The starting design is an 80-residue helical minibinder that lies against a four helix bundle protein from Candidatus Curtissbacteria.

Target sequence: MIYDVTDLDVYNRALKALNLVYRLEKQIPNSHYRLAIQLTSAAEGIPAHIAEGFAKRRSIKEWRRYLDIAMGSSDETITQARAINVLSDHFVKIDKNLCNQVTSEYKIISKQLNKLKNNWVDYYKKI

Starting binder: SSADLASMSPSELVAYLIRLARRLVRLVELFAETGSEEVFNAALSVDQDIQRAQDALEEKSGQTFEDEREFAEFLERAAQ

In silico complex, binder last:
Amino acid sequence: MIYDVTDLDVYNRALKALNLVYRLEKQIPNSHYRLAIQLTSAAEGIPAHIAEGFAKRRSIKEWRRYLDIAMGSSDETITQARAINVLSDHFVKIDKNLCNQVTSEYKIISKQLNKLKNNWVDYYKKI
Amino acid sequence: SSADLASMSPSELVAYLIRLARRLVRLVELFAETGSEEVFNAALSVDQDIQRAQDALEEKSGQTFEDEREFAEFLERAAQ
């Protein structure tokens, strides 16, 4: 049963995924600190936006709006991880496997957020 | 509710998903009528169970779905 935002699978996944993001952040050279900030800001926004939408969930519109914002942050995290993957061609300390782990994990998060946003549409009515 | 998805066959998962989908429709309709936070939470719980059961079905059968419309059409055909 869901009583709190910590009962949501996607919220817990987004929190756990921060461990991958912080590991990748540590590998980004100081010369590219803006990429590090953009990555962590996007990833940290995801659980924050989910929690805000959950607090406002009596409004379906607000729930969906914050899920959209969280999805945007997840897609931004993927984009930043791809840029860092390119950067890894120039800095040996950046692990390409970790870049791939981040993109793969946040693709799953984006899919879960999209399913939650769409769970209230008429798709199942004919069943 | 958390069923033991690991013990369920693909056909058992499909039957379970059909029941969950029907329950979700009823809860969404009840929420529209009542505005009840408890009903909203129940609908979220059922939706999460659908996501978990769909993941189990895809893992066991190798079948995948592009979006919720394709998945719902699959369940509709299976329910007939």
């Amino acid at each position: 049963m869901i009583y709190d935002v910590t009962d949501l699978d996607v919220y817990n996944r987004a929190l756990k995924a921060l461990n991958l993001v912080y590991r990748l952040e540590k590998q980004i050279p100081n010369s590219h600190y803006r990429l590090a900030i953009q990555l962590t800001s996007a990833a940290e926004g995801i659980p924050a936006h989910i929690a805000e939408g959950f607090a406002k969930r009596r409004s379906i519109k607000e729930w969906r709006r914050y899920l959209d914002i969280a999805m945007g942050s997840s897609d931004e995290t993927i984009t930043q991880a791809r840029a860092i993957n390119v950067l890894s061609d120039h800095f040996v300390k950046i692990d390409k496997n970790l870049c791939n782990q981040v993109t793969s994990e946040y693709k799953i998060i984006s899919k879960q957020l999209n399913k939650l946003k769409n769970n209230w549409v008429d798709y199942y009515k004919k069943i | 509710s958390s069923a033991d998805l690991a013990s369920m066959s693909p056909s058992e998962l499909v039957a379970y998903l059909i029941r969950l989908a029907r329950r979700l429709v009823r809860l969404v309709e009840l929420f529209a009528e009542t505005g009840s936070e408890e009903v909203f939470n129940a609908a979220l719980s059922v939706d999460q169970d659908i996501q978990r059961a769909q993941d189990a079905l895809e893992e066991k059968s190798g079948q995948t779905f592009e979006d919720e419309r394709e998945f719902a059409e699959f369940l509709e055909r299976a329910a007939q």

Binder helix 3 covers the widest stretch of the target. Its F40 and L44 sit in a hydrophobic patch formed by target I2, F54, I60, W63 and W120, flanked by salt bridges from binder E37 to target R57 and from binder R52 to target D9. Helices 2 and 4 hold the target's C-terminal tail, Y123 to I127. Every structure and outcome here is computed, so treat the effects as plausible but untested.

Each design makes one or more swaps in the incumbent, the best binder up to that point, and is compared with it.

## Design 1: F31I, L44F, F71M, E76D

According to the prediction, this variant binds worse than the incumbent. It has no reliable pose, so only the old contacts can guide us. Binder F31 rests on target R58 and I60, L44 on target I2, F54 and W63, and E76 on target K126, while F71 only grazes target Y124. A rigid phenyl ring at 44 may crowd a pocket that leucine already fills, but any of the swaps could be responsible. All are dropped.

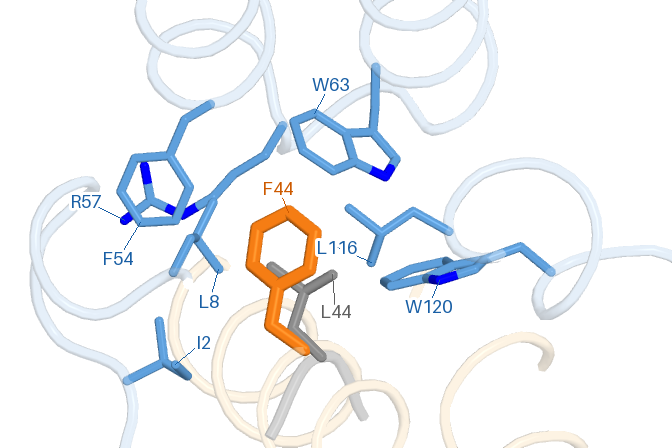
L44F near target I2, F54, W63 and W120, with the old side chain gray, the new one orange and target residues blue. Dashes in these pictures mark polar contacts in a single prediction; the discussion ignores those that don't recur across predictions.

## Design 2: N41A, A42V, S45Y, R52E

These swaps are predicted to render the binder far less potent, and none is kept. The model cannot place the variant with confidence. Alanine cannot make binder N41's hydrogen bond to target R57, and R52E replaces the salt-bridge partner of target D9 with a like charge. Positions 42 and 45 also grow bulkier beside target M1. Each is a possible liability, and this design cannot separate them.

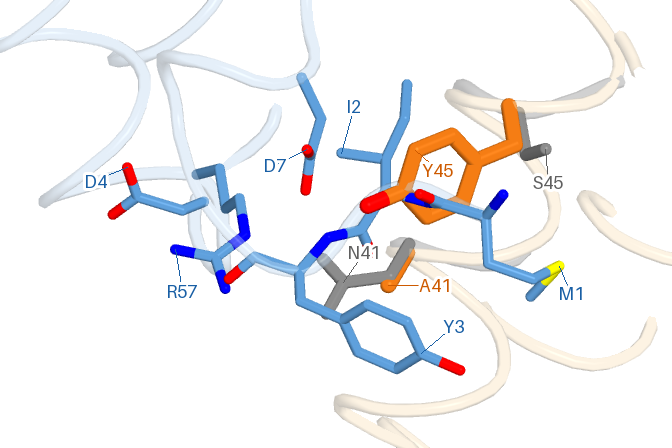
N41A and S45Y laid onto the earlier design's pose, near target M1, I2, Y3 and R57.

## Design 3: R69E

If R69E is engineered into the binder, the target is expected to find it an essentially unchanged partner. Both side chains lie against target Y123 from helix 4. Since the charge can be reversed, the contact probably depends on the aliphatic stem more than the tip. The incumbent keeps R69.

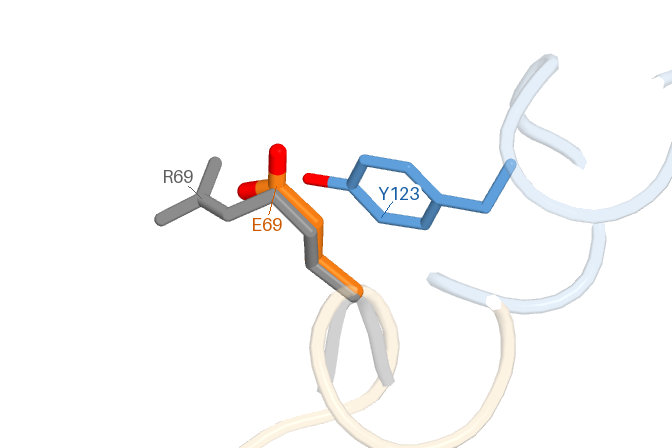
R69E beside target Y123.

## Design 4: Q48H, Q54I

With Q48H and Q54I, predicted affinity decreases, and both are discarded. Binder Q48 hydrogen bonds to the backbone of target D7 and D9 and leans on L8 and D9, whereas binder Q54 hardly reaches target K115. A histidine ring may be unable to copy the geometry of glutamine's flexible amide. That is only a suspicion, because the swaps come together and the new pose is uncertain.

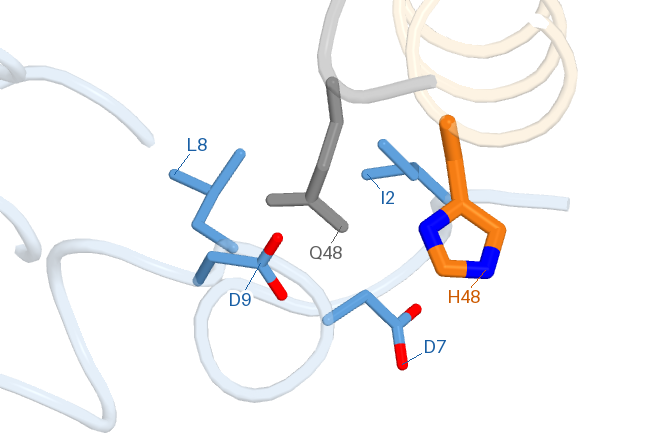
Q48H near target I2, D7, L8 and D9.

## Design 5: N41D

What N41D does to modelled binding is leave it about as is. The binder's hydrogen bond to target R57 becomes a salt bridge. That looks like an upgrade, but binder E37 already pairs with this arginine, and a second carboxylate may gain little after shedding its water. N41 stays.

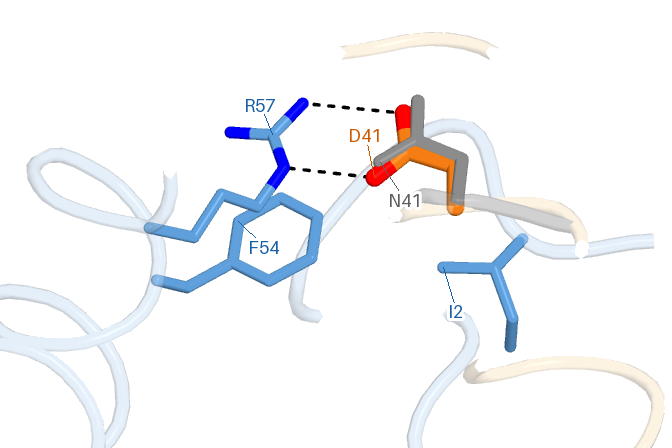
N41D with target I2, F54 and R57.

## Design 6: A21I, V25Q, Q48N, R69F

According to the structural model, this set greatly decreases binding, and the incumbent stands. No dependable pose emerges. In the incumbent, binder A21 and V25 fit against target Y124, with V25 also on K125, so extra bulk or polarity could disturb the tail. Asparagine at 48 may be too short to reach the backbone of target D7 and D9, and R69F puts a ring where arginine meets target Y123. The blame cannot be assigned to any one swap.

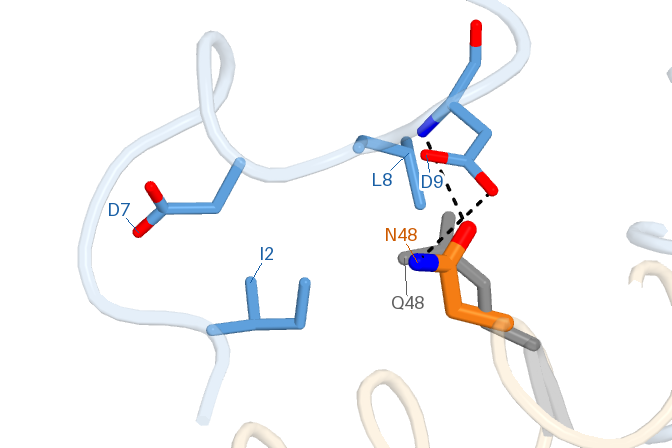
Q48N near target I2, D7, L8 and D9.

## Design 7: L24F

The L24F variant is predicted to bind much like the incumbent. On helix 2, leucine touches target Y124, and phenylalanine extends to N119 and W120 as well. Binder L44 also picks up target L8. There seems to be room for a ring, but the added contacts bring no clear benefit, and L24 is retained.

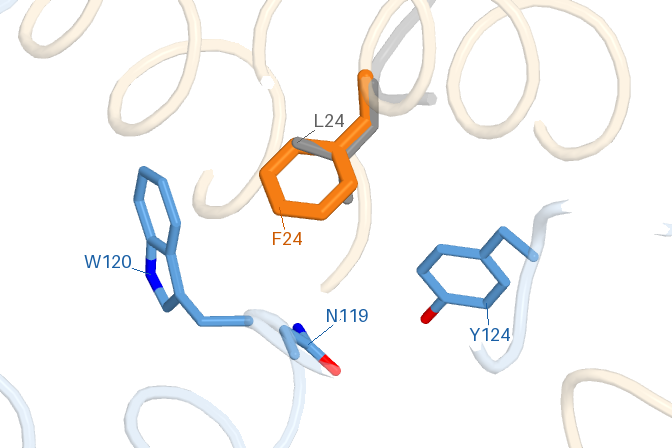
L24F among target N119, W120 and Y124.

## Design 8: V28Q, Q54E

In the model, V28Q and Q54E render the binder more potent. Binder Q28 keeps valine's contact with target W120 and adds a hydrogen bond to the backbone of target N119. On helix 3, E54 turns a glancing contact with target K115 into a salt bridge. Elsewhere, binder F31 gains target W120, L44 gains target L8, and E68 hydrogen bonds to target Y124.

Both swaps supply a polar partner to a group within reach, so either or both could account for the gain. This design becomes the incumbent.

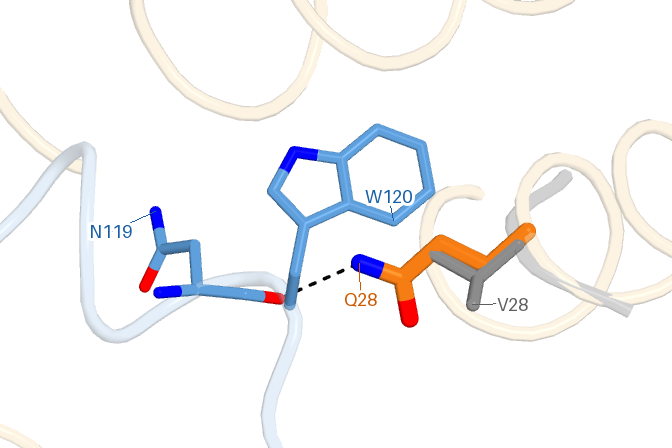
V28Q beside target N119 and W120.

## Design 9: G35A, F40Y

Put G35A and F40Y into the binder, and the target is predicted to find it a far looser partner. Binder G35 lies in the loop before helix 3, where its backbone hydrogen bonds to target R58. Glycine allows turns that alanine makes with difficulty. Binder F40 nestles among target R57, I60, W63 and W120, where an added hydroxyl may find neither room nor a partner. With no trustworthy pose, both explanations stay open, and both swaps are left behind.

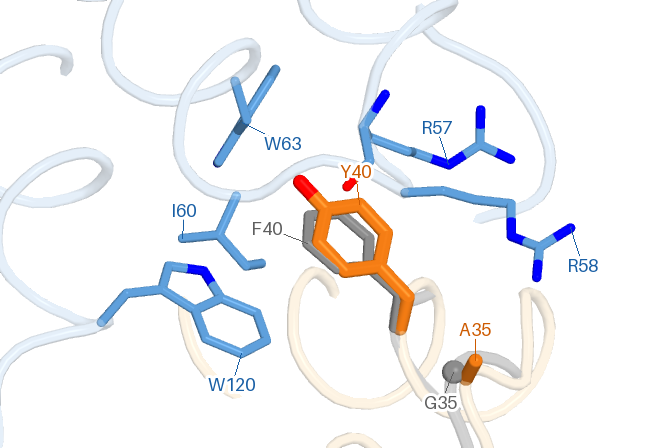
F40Y and G35A laid onto the earlier design's pose, with target R57, R58, I60, W63 and W120.

## Design 10: Q51M

In the event of Q51M, the model expects affinity to increase. Glutamine at this helix 3 position touches only target K115, while methionine spreads across Q112, K115 and L116. Binder F71 also settles onto target Y124. The leucine and the carbon stems of its polar neighbours offer a fairly greasy surface, which likely suits a thioether better than an amide. M51 joins the incumbent.

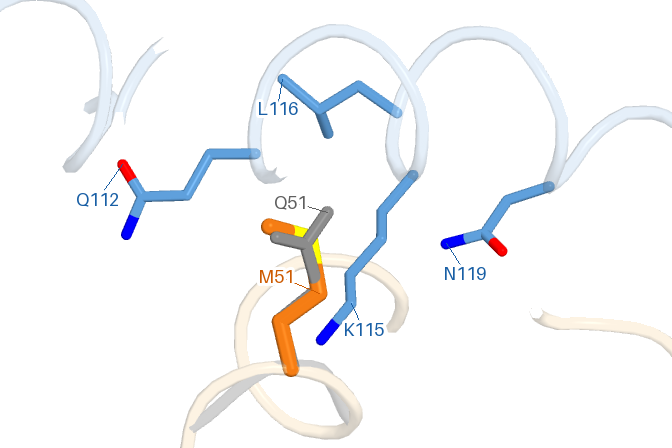
Q51M against target Q112, K115, L116 and N119.

## Design 11: N41K

What N41K does to predicted binding is weaken it. Lysine reaches target Y3, touching it and hydrogen bonding to its backbone, but gives up the bond to target R57 and brings a positive charge close to that arginine. Binder F40 gains target F54, while the contacts of binder F31, E37 and F71 with target W120, R58 and Y124, respectively, disappear.

Asparagine and aspartate both pair with R57 and fare alike, so repulsion and the lost partnership are the likely costs. The swap is rejected.

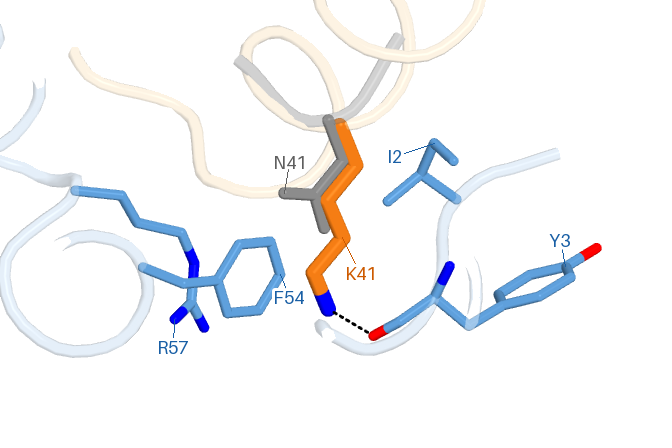
N41K with target I2, Y3, F54 and R57.

## Design 12: E76R

According to the structural model, E76R leaves binding roughly unaffected. On helix 4, glutamate rests against target K126, whereas arginine hydrogen bonds to the backbone of target Y123 and K125. Guanidinium is a good donor for backbone carbonyls, but this may simply be an even trade. The incumbent keeps E76 for now.

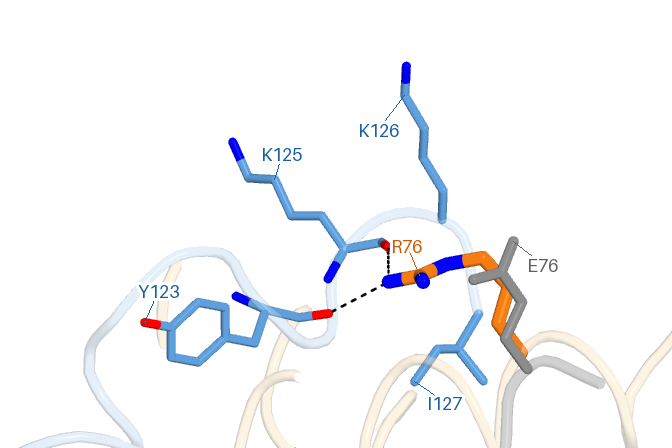
E76R alongside target Y123, K125, K126 and I127.

## Design 13: D47A

According to the prediction, the D47A variant binds better than the incumbent. By this point binder D47 both touches and hydrogen bonds to target N119, and alanine keeps only the touch. How can losing a hydrogen bond help? Tucking a carboxylate into an interface strips it of water, and a neutral partner may not repay that cost. Alanine also favors the helix. A47 is carried forward.

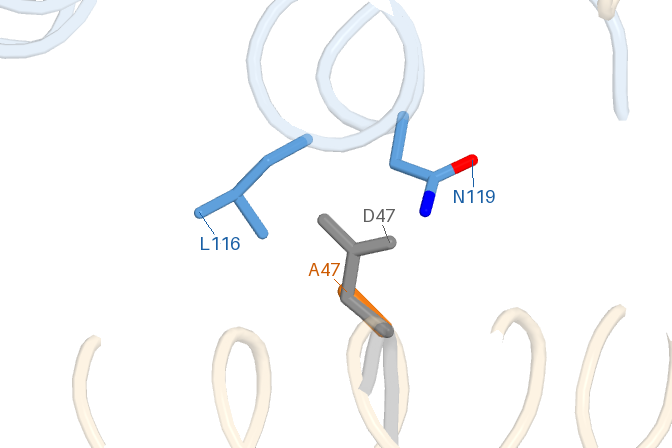
D47A near target L116 and N119.

## Design 14: R69K

R69K is predicted to render the binder neither more nor less potent. Lysine lies on target Y123 just as arginine does, and a new salt bridge between binder E37 and target R58 makes no evident difference. Together with R69E, this suggests that position 69 accepts long side chains of either charge. R69 remains.

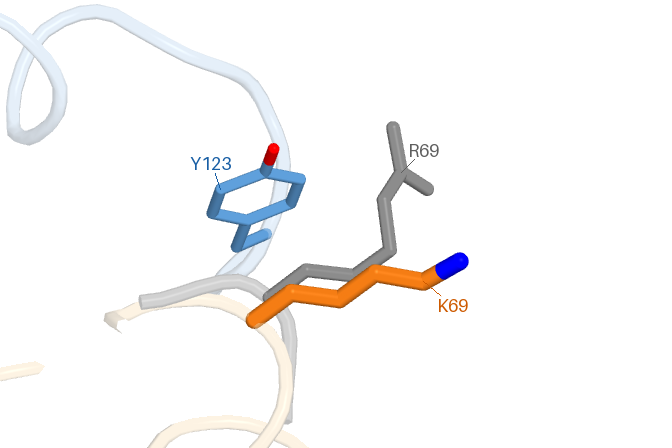
R69K beside target Y123.

## Design 15: F40M, D49E, I50L, E76R

With these swaps, the target is expected to find the binder a tighter partner. Binder M40 touches the same target residues as phenylalanine, R57, I60, W63 and W120, perhaps moulding to them more easily. L50 sits against target Y124, which isoleucine only brushes. R76 again bonds to the backbone of target Y123 and K125, and now touches I127 too. Position 49 has no lasting target contact with either acid.

Nearby, binder L24 gains target N119 and N41 gains target I2. Binder S45 trades packing on I2 for a hydrogen bond to its backbone, and L44 loses target L8. E76R alone was neutral in an earlier background, which points tentatively to the other swaps or their combination. All four enter the incumbent.

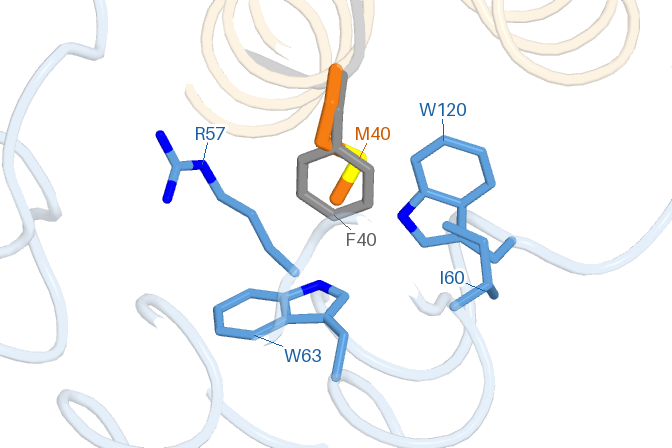
F40M among target R57, I60, W63 and W120.

## Design 16: A72V

With A72V, computed affinity stays about put. Valine on helix 4 keeps alanine's contacts with target Y123 and Y124 and adds I127. Binder E68 gains packing on target Y124 and R76 on target K126. However, E68 leaves target K115, F71 leaves Y124, and R76 loses its bond to the Y123 backbone. The gains and losses appear to cancel, and A72 stays.

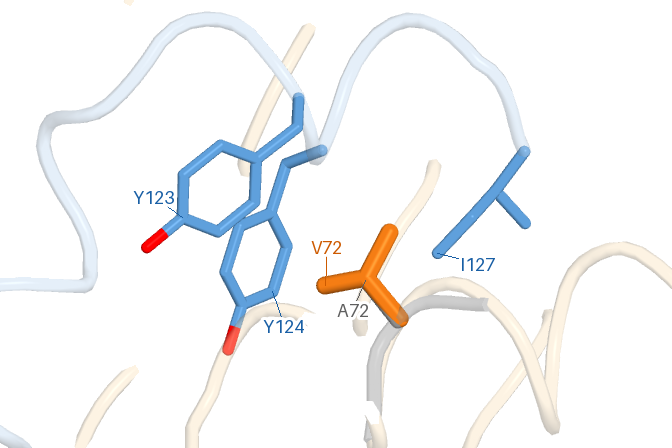
A72V against target Y123, Y124 and I127.

## The final binder

Design 15 is the best overall, with a confidently modelled interface and far better predicted binding than the start. It carries V28Q, F40M, D47A, D49E, I50L, Q51M, Q54E and E76R.

Final sequence: SSADLASMSPSELVAYLIRLARRLVRLQELFAETGSEEVMNAALSVAQELMRAEDALEEKSGQTFEDEREFAEFLRRAAQ

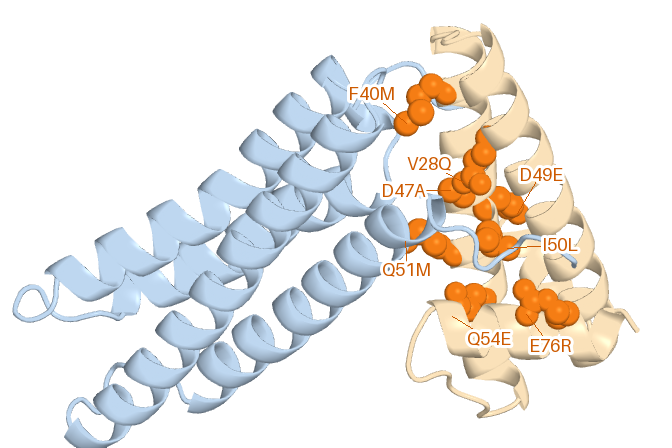
The final complex, with the target pale blue, the binder pale orange and side chains that differ from the start as orange spheres.

## What this target wants

The predictions favor a hydrophobic centre, with binder F31, M40 and L44 covering the patch of target I2, F54, I60, W63 and W120. They also favor methionine at binder 51 against target L116 and its neighbours, and alanine over aspartate at binder 47, facing target N119. In the best model, binder A21, L24, V25, L50, F71 and A72 surround target Y124, while binder R22, L75 and R76 hold the end of the tail.

Around that centre, the favored design matches polar groups to their partners. Binder E37 and N41 meet target R57, R52 meets target D9, and E54 and D55 meet target K115. Glutamines at binder 28 and 48 reach the target's backbone. Charge at binder 69 seems unimportant, and extra bulk at 24 or 72 buys no predicted gain.

The clearest thing to avoid is a positive charge at binder 41, next to target R57. Be wary also of altering G35, Q48 or R52, enlarging A21 or S45, or using tyrosine at 40 or phenylalanine at 44, although these swaps are predicted to weaken binding only as members of groups.